The target was an EfeO-type cupredoxin-like domain-containing protein.

Target sequence: MHMPKATAQPGKAVAAKTVAIKNFAFAPAAVKVPVGTTVTWTNTDEEPHTVSATSGPFRSGTLMTGATYRYTFTKPGKYRYLCTIHPFMLGTVVVTQ

Starting antibody Fv, numbered sequentially along each chain: VH: QVQLVQSGAEVKKPGASVKVSCKAFGYTFTDHSIHWVRQAPGQGLEWVGWIERDNRNTNYAQKFQGRVTMTRDTSISTAYMELSRLRSDDTAVYYCARLNNDFSALDIWGQGTMVTVSS VL: DIQMTQSPSSVSASVGDRVTIACRASESIIDLLNWYQQRPGKAPQLLIYAADNLGSGVPSRFSGSGSGTDFTLTINSLQPEDFATYYCQQTLDRSKTFGGGTKLEIK

Modelled complex:
Amino acid sequence: MHMPKATAQPGKAVAAKTVAIKNFAFAPAAVKVPVGTTVTWTNTDEEPHTVSATSGPFRSGTLMTGATYRYTFTKPGKYRYLCTIHPFMLGTVVVTQ
Amino acid sequence: QVQLVQSGAEVKKPGASVKVSCKAFGYTFTDHSIHWVRQAPGQGLEWVGWIERDNRNTNYAQKFQGRVTMTRDTSISTAYMELSRLRSDDTAVYYCARLNNDFSALDIWGQGTMVTVSS
Amino acid sequence: DIQMTQSPSSVSASVGDRVTIACRASESIIDLLNWYQQRPGKAPQLLIYAADNLGSGVPSRFSGSGSGTDFTLTINSLQPEDFATYYCQQTLDRSKTFGGGTKLEIK
Repeated sequence: MHMPKATAQPGKAVAAKTVAIKNFAFAPAAVKVPVGTTVTWTNTDEEPHTVSATSGPFRSGTLMTGATYRYTFTKPGKYRYLCTIHPFMLGTVVVTQ
Repeated sequence: QVQLVQSGAEVKKPGASVKVSCKAFGYTFTDHSIHWVRQAPGQGLEWVGWIERDNRNTNYAQKFQGRVTMTRDTSISTAYMELSRLRSDDTAVYYCARLNNDFSALDIWGQGTMVTVSS
Repeated sequence: DIQMTQSPSSVSASVGDRVTIACRASESIIDLLNWYQQRPGKAPQLLIYAADNLGSGVPSRFSGSGSGTDFTLTINSLQPEDFATYYCQQTLDRSKTFGGGTKLEIK
């Protein structure tokens, strides 16, 4: 069995606007950005993944290897998301004023 | 038409192995994982495992670890589940199903393959 | 593994009735719960995904609700074709656990 046990851990959000999808995880799992920031996800796994808000407006659709998804956050808040193919892959974007 | 078509019924003795096939039609086979679910007569659904885009990316329910192998042949759009060291309580209908990537749900199911294990 | 408990195990109802089926997870699964319908002798079919979204072609008399650990499937105005067994499934963790099923019988 190749697939690692991936768990998004609650943690302090990191100031970053790029998120890699790697080894069945979002890296960093939690990011913090100011309002107006565009966050970019890049799938670096061979497996397909998605970036899908659990409550909120963004959904990437299927991202094949090397594909990117971008979303611009215009409202402050905490946005939780997951991969709908692998729902144990969890992530958070914290958008500050 | 999107569908999954499974191999026919099998009758096996305890200790044997069975290999069930699941052929995909009408979609890009390599874009979706294939999940396997079984149902013993008169019983509920039990998840067996799944296979991702290649044979290295599998996940099996704990009770089947060491007895089940899931593979696929992308040249013929076919997934396989092999269950070894069969015992009478492996008697069940075995379904393959496609994961819908956006729904996180099994949206297309094969017709099922009855596997009967009897002495 | 996340355990899924369905209740009741069976229910008998008349055409036109409102039927409610419950599903409880042993730990929070957010809204990652699917419902499947299985008619006798047939493969299961997707009914509801992500707790409350209707699958393709599913009649509006079906609805789902809940989040966290407690989920409900509701059939409003029961029809004869709704005679089936209903299963919930969590998809959060790798175990992909199904509930035990609820058999719906028409009186």

All structures and binding changes below came from a computational model judging predicted interfaces, and none was measured.

## Mutant 1: VH D102->N

With VH D102->N, predicted affinity fell far below that of the parent, the best design so far. D102, in CDR-H3, had only grazed target G61, T62 and T84, yet the mutant could not be placed reliably on the target. Asparagine is nearly the same shape, so the negative charge may have mattered, although those light contacts did not show why.

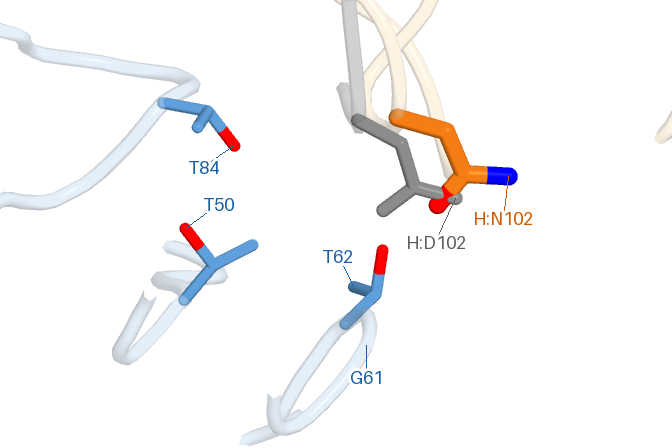
VH D102->N laid onto the parent's pose, with the old side chain in gray, the new one in orange and target T50, G61, T62 and T84 in blue. The close-ups each come from a single predicted structure, whose polar contacts are dashed; the text counts only contacts that most of the models share.

## Mutant 2: VH N59->V + D102->Q + S104->Q

The VH N59->V + D102->Q + S104->Q mutant showed much poorer predicted binding. In the parent, VH N59 rested against target M1, while VH S104 lay against target T84 and hydrogen-bonded to its backbone. No dependable complex emerged for the mutant. The longer glutamines may have crowded CDR-H3, but no single substitution could be blamed.

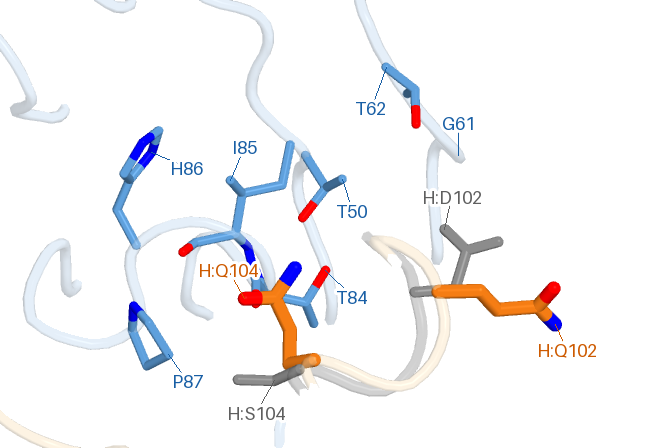
VH D102->Q + S104->Q overlaid on the parent's pose, near target T62, T84, I85 and H86.

## Mutant 3: VH L99->E + VL L32->I

The effect of VH L99->E + VL L32->I was a large drop in modelled target engagement. Both leucines had made nonpolar contacts, VH L99 with target I85 and VL L32 with target L82 and P87, and the mutant had no convincing binding mode. Burying a carboxylate beside isoleucine was a plausible cost, though the altered branching at VL 32 could also have contributed.

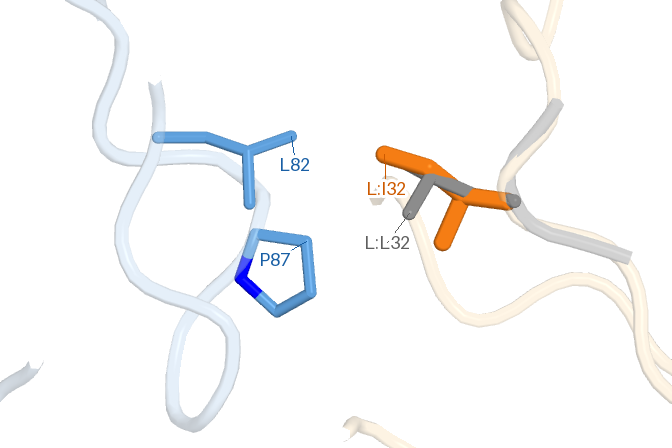
VL L32->I superimposed on the parent's pose, with target L82 and P87.

## Mutant 4: VH R53->M

The binder with VH R53->M was expected to bind far less avidly than the parent. The CDR-H2 arginine had leaned on target P48, and with methionine the placement became uncertain. Since methionine can also pack against proline, the result suggested a role for arginine's charged end, perhaps in complementing nearby target E46 and E47.

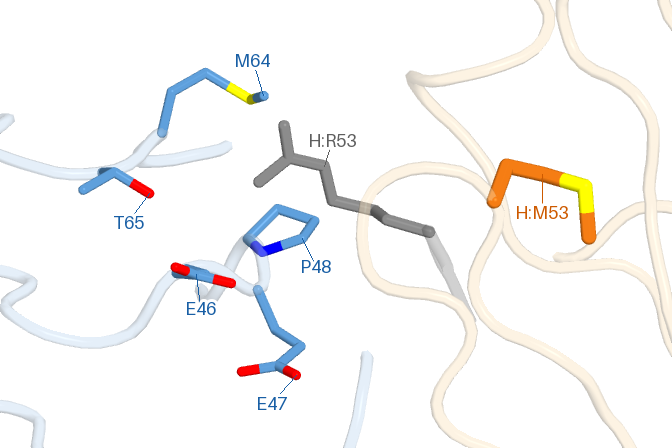
VH R53->M laid onto the parent's pose, near target E46, E47, P48 and M64.

## Mutant 5: VH R56->N

The VH R56->N mutant's computed affinity decreased sharply. R56 had no persistent target contact in the parent, and the mutant gave no trustworthy pose, so direct contacts did not explain the loss. One possibility was that removing a positive charge from CDR-H2 weakened its longer-range attraction to the target's acidic loop.

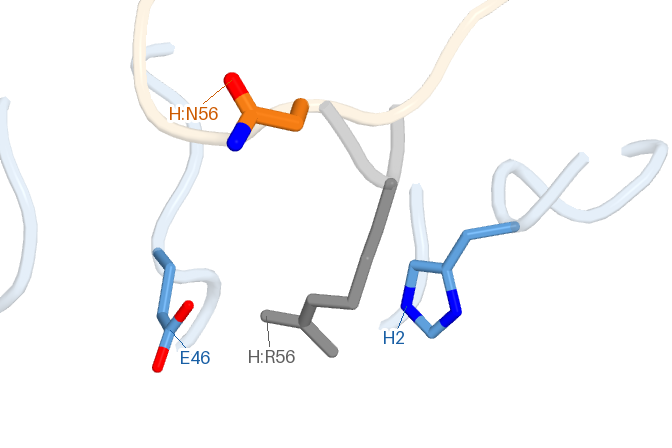
VH R56->N overlaid on the parent's pose, with target H2 and E46.

## Mutant 6: VL L32->F

With VL L32->F in place, predicted engagement was far worse than the parent's. Leucine had fitted against target L82 and P87, whereas the phenylalanine mutant could not be positioned with confidence. Both side chains are hydrophobic, which pointed to size or shape as the problem. The starting design remained the parent.

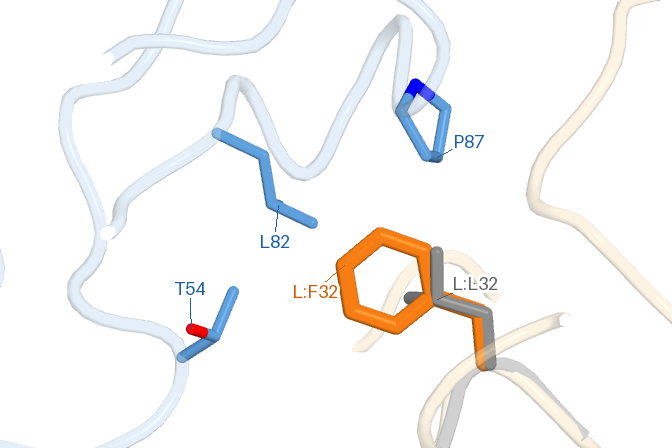
VL L32->F superimposed on the parent's pose, beside target T54, L82 and P87.

## Mutant 7: VH D54->G

With VH D54->G, predicted affinity improved over the parent. The aspartate had brushed target E46, while glycine made no lasting contact. The gain therefore probably came from removing an acid that faced another acid, although glycine's backbone freedom may also have helped CDR-H2 settle. This mutant became the parent.

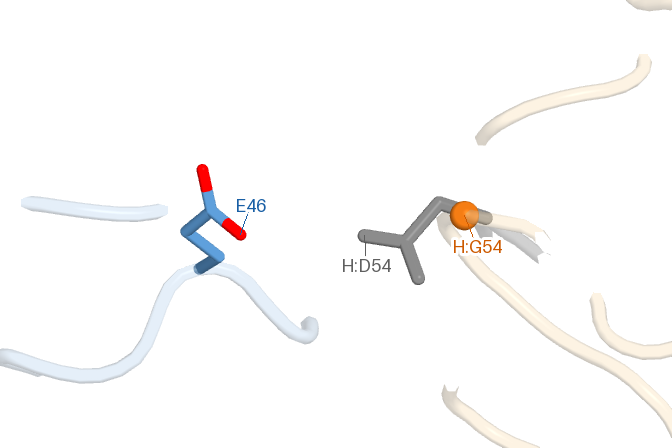
VH D54->G beside target E46.

## Mutant 8: VH N57->Y + VL D31->H

The VH N57->Y + VL D31->H mutant showed better modelled binding. At VH 57, tyrosine gave up asparagine's hydrogen bond to target E47 but kept the packing there and extended it to target M3 and F24. VL H31 reached target T54, where aspartate had lacked a steady partner. Hydrogen bonds also formed between the backbones of VH T58 and target M1, and from VL R94 to the backbone of target P4. Either substitution could have driven the gain, and both were carried forward.

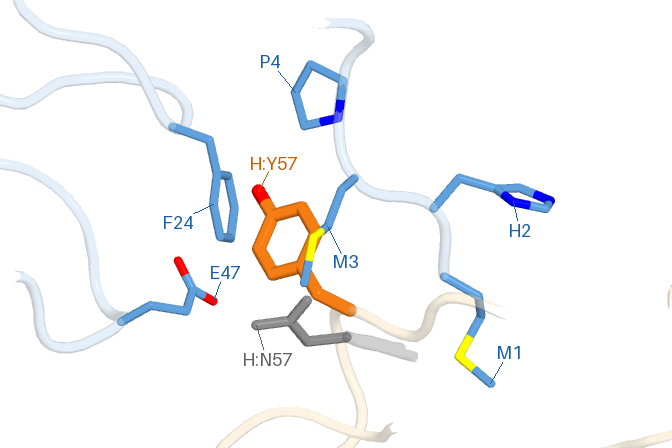
VH N57->Y among target M1, M3, P4, F24 and E47.

## Mutant 9: VL L92->K

VL L92->K reduced predicted engagement relative to the parent. The CDR-L3 leucine had sat against target P87 and shared a backbone-to-backbone hydrogen bond with target F88, whereas lysine merely skimmed P87. CDR-H3 gained hydrogen bonds from VH D102 to target T62 and from VH S104 to target T84. However, VH L99 left target I85, VH N101 lost its backbone bond to target T84, and a salt bridge between VH R56 and target E46 disappeared. Leucine had apparently helped seat the wider interface, and it was kept.

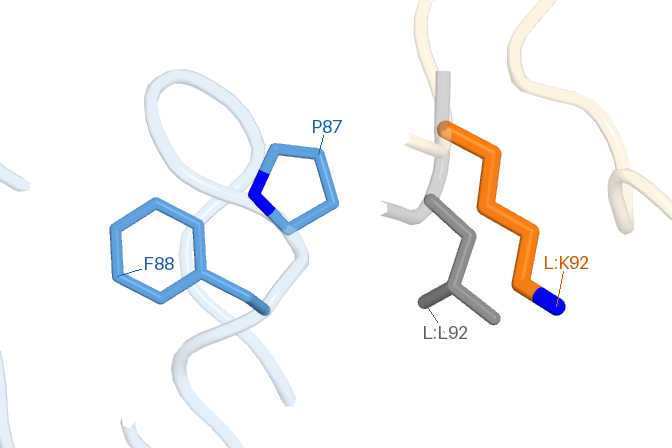
VL L92->K with target P87 and F88.

## Mutant 10: VH Y57->N + VH S104->G + VL K96->R

The binder with VH Y57->N + VH S104->G + VL K96->R was predicted to bind more avidly than the parent. Restoring VH N57 recovered the hydrogen bond to target E47 at the expense of tyrosine's contacts with target M3 and F24. VH G104 lost serine's hydrogen bond and only grazed target T84, while VL R96, like the lysine before it, scarcely met target I85 and P87.

Elsewhere, VL R94 settled against target M3, VH T58 lost its bond to target M1, and VL L92 stopped packing against target P87. This mixed exchange did not clearly explain the gain or single out a substitution. All three passed into the new parent.

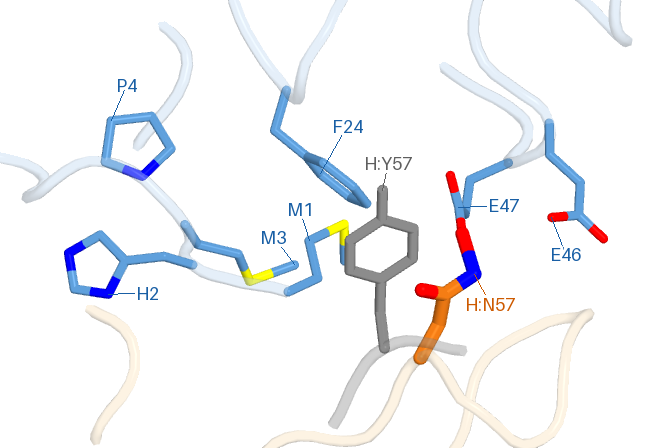
VH Y57->N near target M3, F24, E46 and E47.

## Mutant 11: VH L99->K

The VH L99->K mutant's predicted affinity decreased steeply. Leucine had covered target I85, and lysine left no reliable complex to inspect. Together with the earlier glutamate-containing mutant, this suggested that the site needed a nonpolar side chain and tolerated neither charge, though only lysine was tested alone.

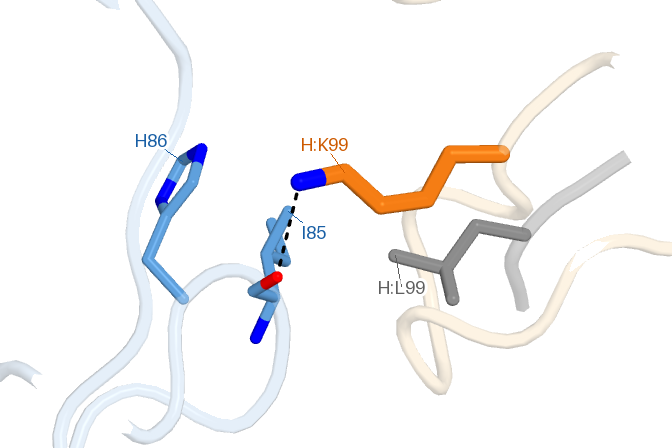
VH L99->K beside target I85 and H86.

## Mutant 12: VH N101->P

With VH N101->P in place, modelled engagement was much worse than the parent's. N101 had hydrogen-bonded to target T62, made a backbone hydrogen bond with target T84 and pressed against target I85. The mutant's pose was uncertain. Proline lacks both a polar side chain and a backbone NH, and it restricts loop geometry, so it could have disrupted this arrangement in several ways.

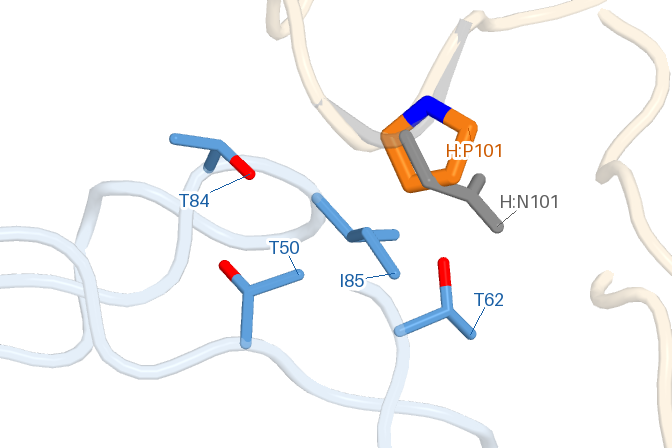
VH N101->P laid onto the parent's pose, with target T50, T62, T84 and I85.

## Mutant 13: VH E52->S

With VH E52->S, computed affinity was greatly diminished versus the parent. The glutamate had lain against target E47 and H86 and hydrogen-bonded to the histidine. The mutant gave no well-defined placement, probably because serine was too short to reach those partners. Removing an acid from CDR-H2 was thus not helpful at every position.

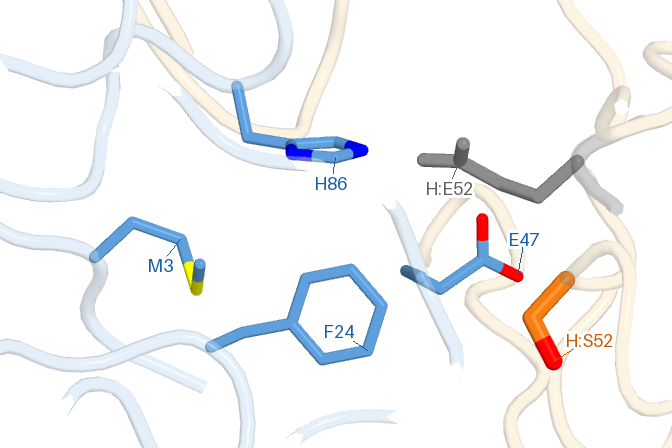
VH E52->S among target M3, F24, E47 and H86.

## Mutant 14: VH W50->S

The VH W50->S mutant showed essentially unchanged predicted binding. Tryptophan's contact with target M3 disappeared, and serine found no regular partner. VH R53 and G54 gained backbone hydrogen bonds to target E47, while VH E52 came close to that residue's like charge. These gains and costs may have cancelled out. The parent kept W50.

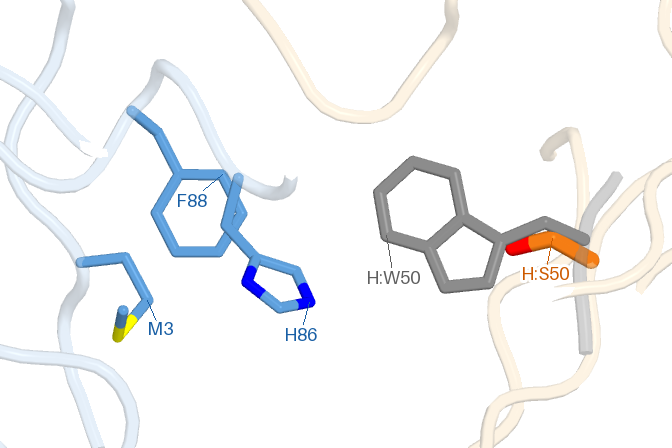
VH W50->S with target M3, H86 and F88.

## Mutant 15: VL H31->A

The VL H31->A mutant's predicted affinity increased. Histidine had rested on target T54, and alanine made no consistent contact. Over in CDR-H2, VH N57 let go of target E47, while VH N55 packed against target E46 and formed backbone hydrogen bonds with target E46 and E47. A small, neutral residue at VL 31 may have let the Fv sit differently, though that link was indirect. This mutant became the parent.

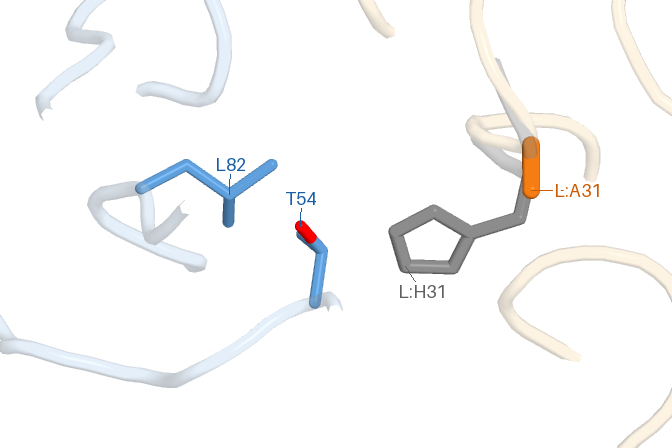
VL H31->A near target T54 and L82.

## Mutant 16: VH G54->L + D102->P

The binder with VH G54->L + D102->P was expected to bind much less avidly than the parent. Leucine packed against target E46, which glycine had only brushed. Proline lost the backbone hydrogen bond that D102 by then made with target R59, and it hardly touched target T62 and T84.

The pose shifted, and VH N55 lost its hold on target E46 and E47, although VH R53 and N57 gained hydrogen bonds to that loop. Added bulk in CDR-H2, a constrained CDR-H3 or both could have been responsible. Neither substitution was kept.

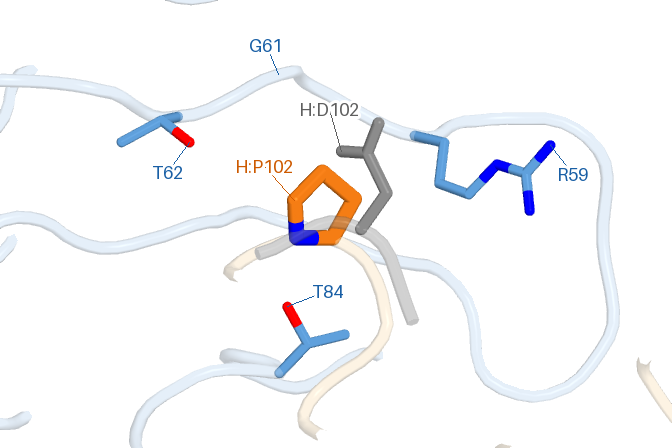
VH D102->P with target R59, G61, T62 and T84.

## The best design and what the target wanted

Mutant 15 was the best overall, with far better predicted binding than the start. Its net substitutions were VH D54->G + VH S104->G + VL D31->A + VL K96->R.

Final sequence: VH: QVQLVQSGAEVKKPGASVKVSCKAFGYTFTDHSIHWVRQAPGQGLEWVGWIERGNRNTNYAQKFQGRVTMTRDTSISTAYMELSRLRSDDTAVYYCARLNNDFGALDIWGQGTMVTVSS VL: DIQMTQSPSSVSASVGDRVTIACRASESIIALLNWYQQRPGKAPQLLIYAADNLGSGVPSRFSGSGSGTDFTLTINSLQPEDFATYYCQQTLDRSRTFGGGTKLEIK

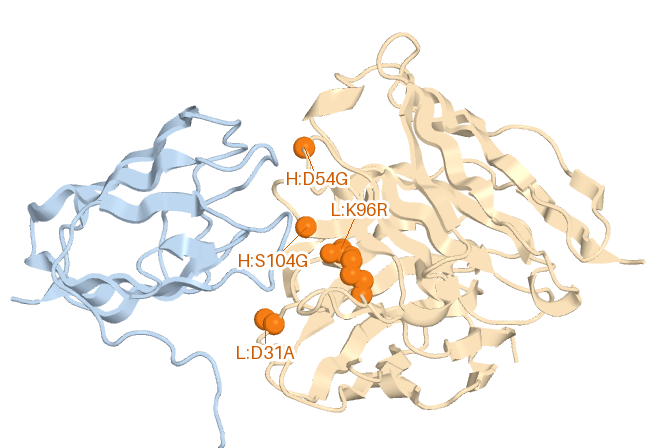
The whole final complex, with the target in pale blue, the binder in pale orange and side chains that differ from the start as orange spheres.

The predictions favored nonpolar contacts along the target's L82 to F88 stretch, with VH L99 on target I85 and VL L32 on target L82 and P87. Target F88 was held by packing from VL R94 and a backbone hydrogen bond from VL L92, where leucine outperformed lysine. In CDR-H3, they favored asparagine at VH 101 for bonding to target T62 and T84, and aspartate at VH 102, which made a backbone bond with target R59.

Opposite the target's acidic D45 to E47 loop, the predictions favored a polar CDR-H2 that kept its arginines. In the confidently modelled final complex, VH R56 formed salt bridges with target D45 and E47, hydrogen-bonded to target N23 and lay against target F24. VH R53 rested on target M64, and VH N55 made backbone bonds with target E46 and E47. Glycine suited VH 54 better than aspartate, whereas the glutamate at VH 52 was worth keeping, apparently for its bond to target H86.

Alanine was preferred to histidine at VL 31, and VH 50 tolerated serine, so more contact did not always mean better predicted binding. The models disfavored charge at VH 99 or VL 92, phenylalanine at VL 32, proline at VH 101, and the replacements tried for VH E52, R53, R56 and D102.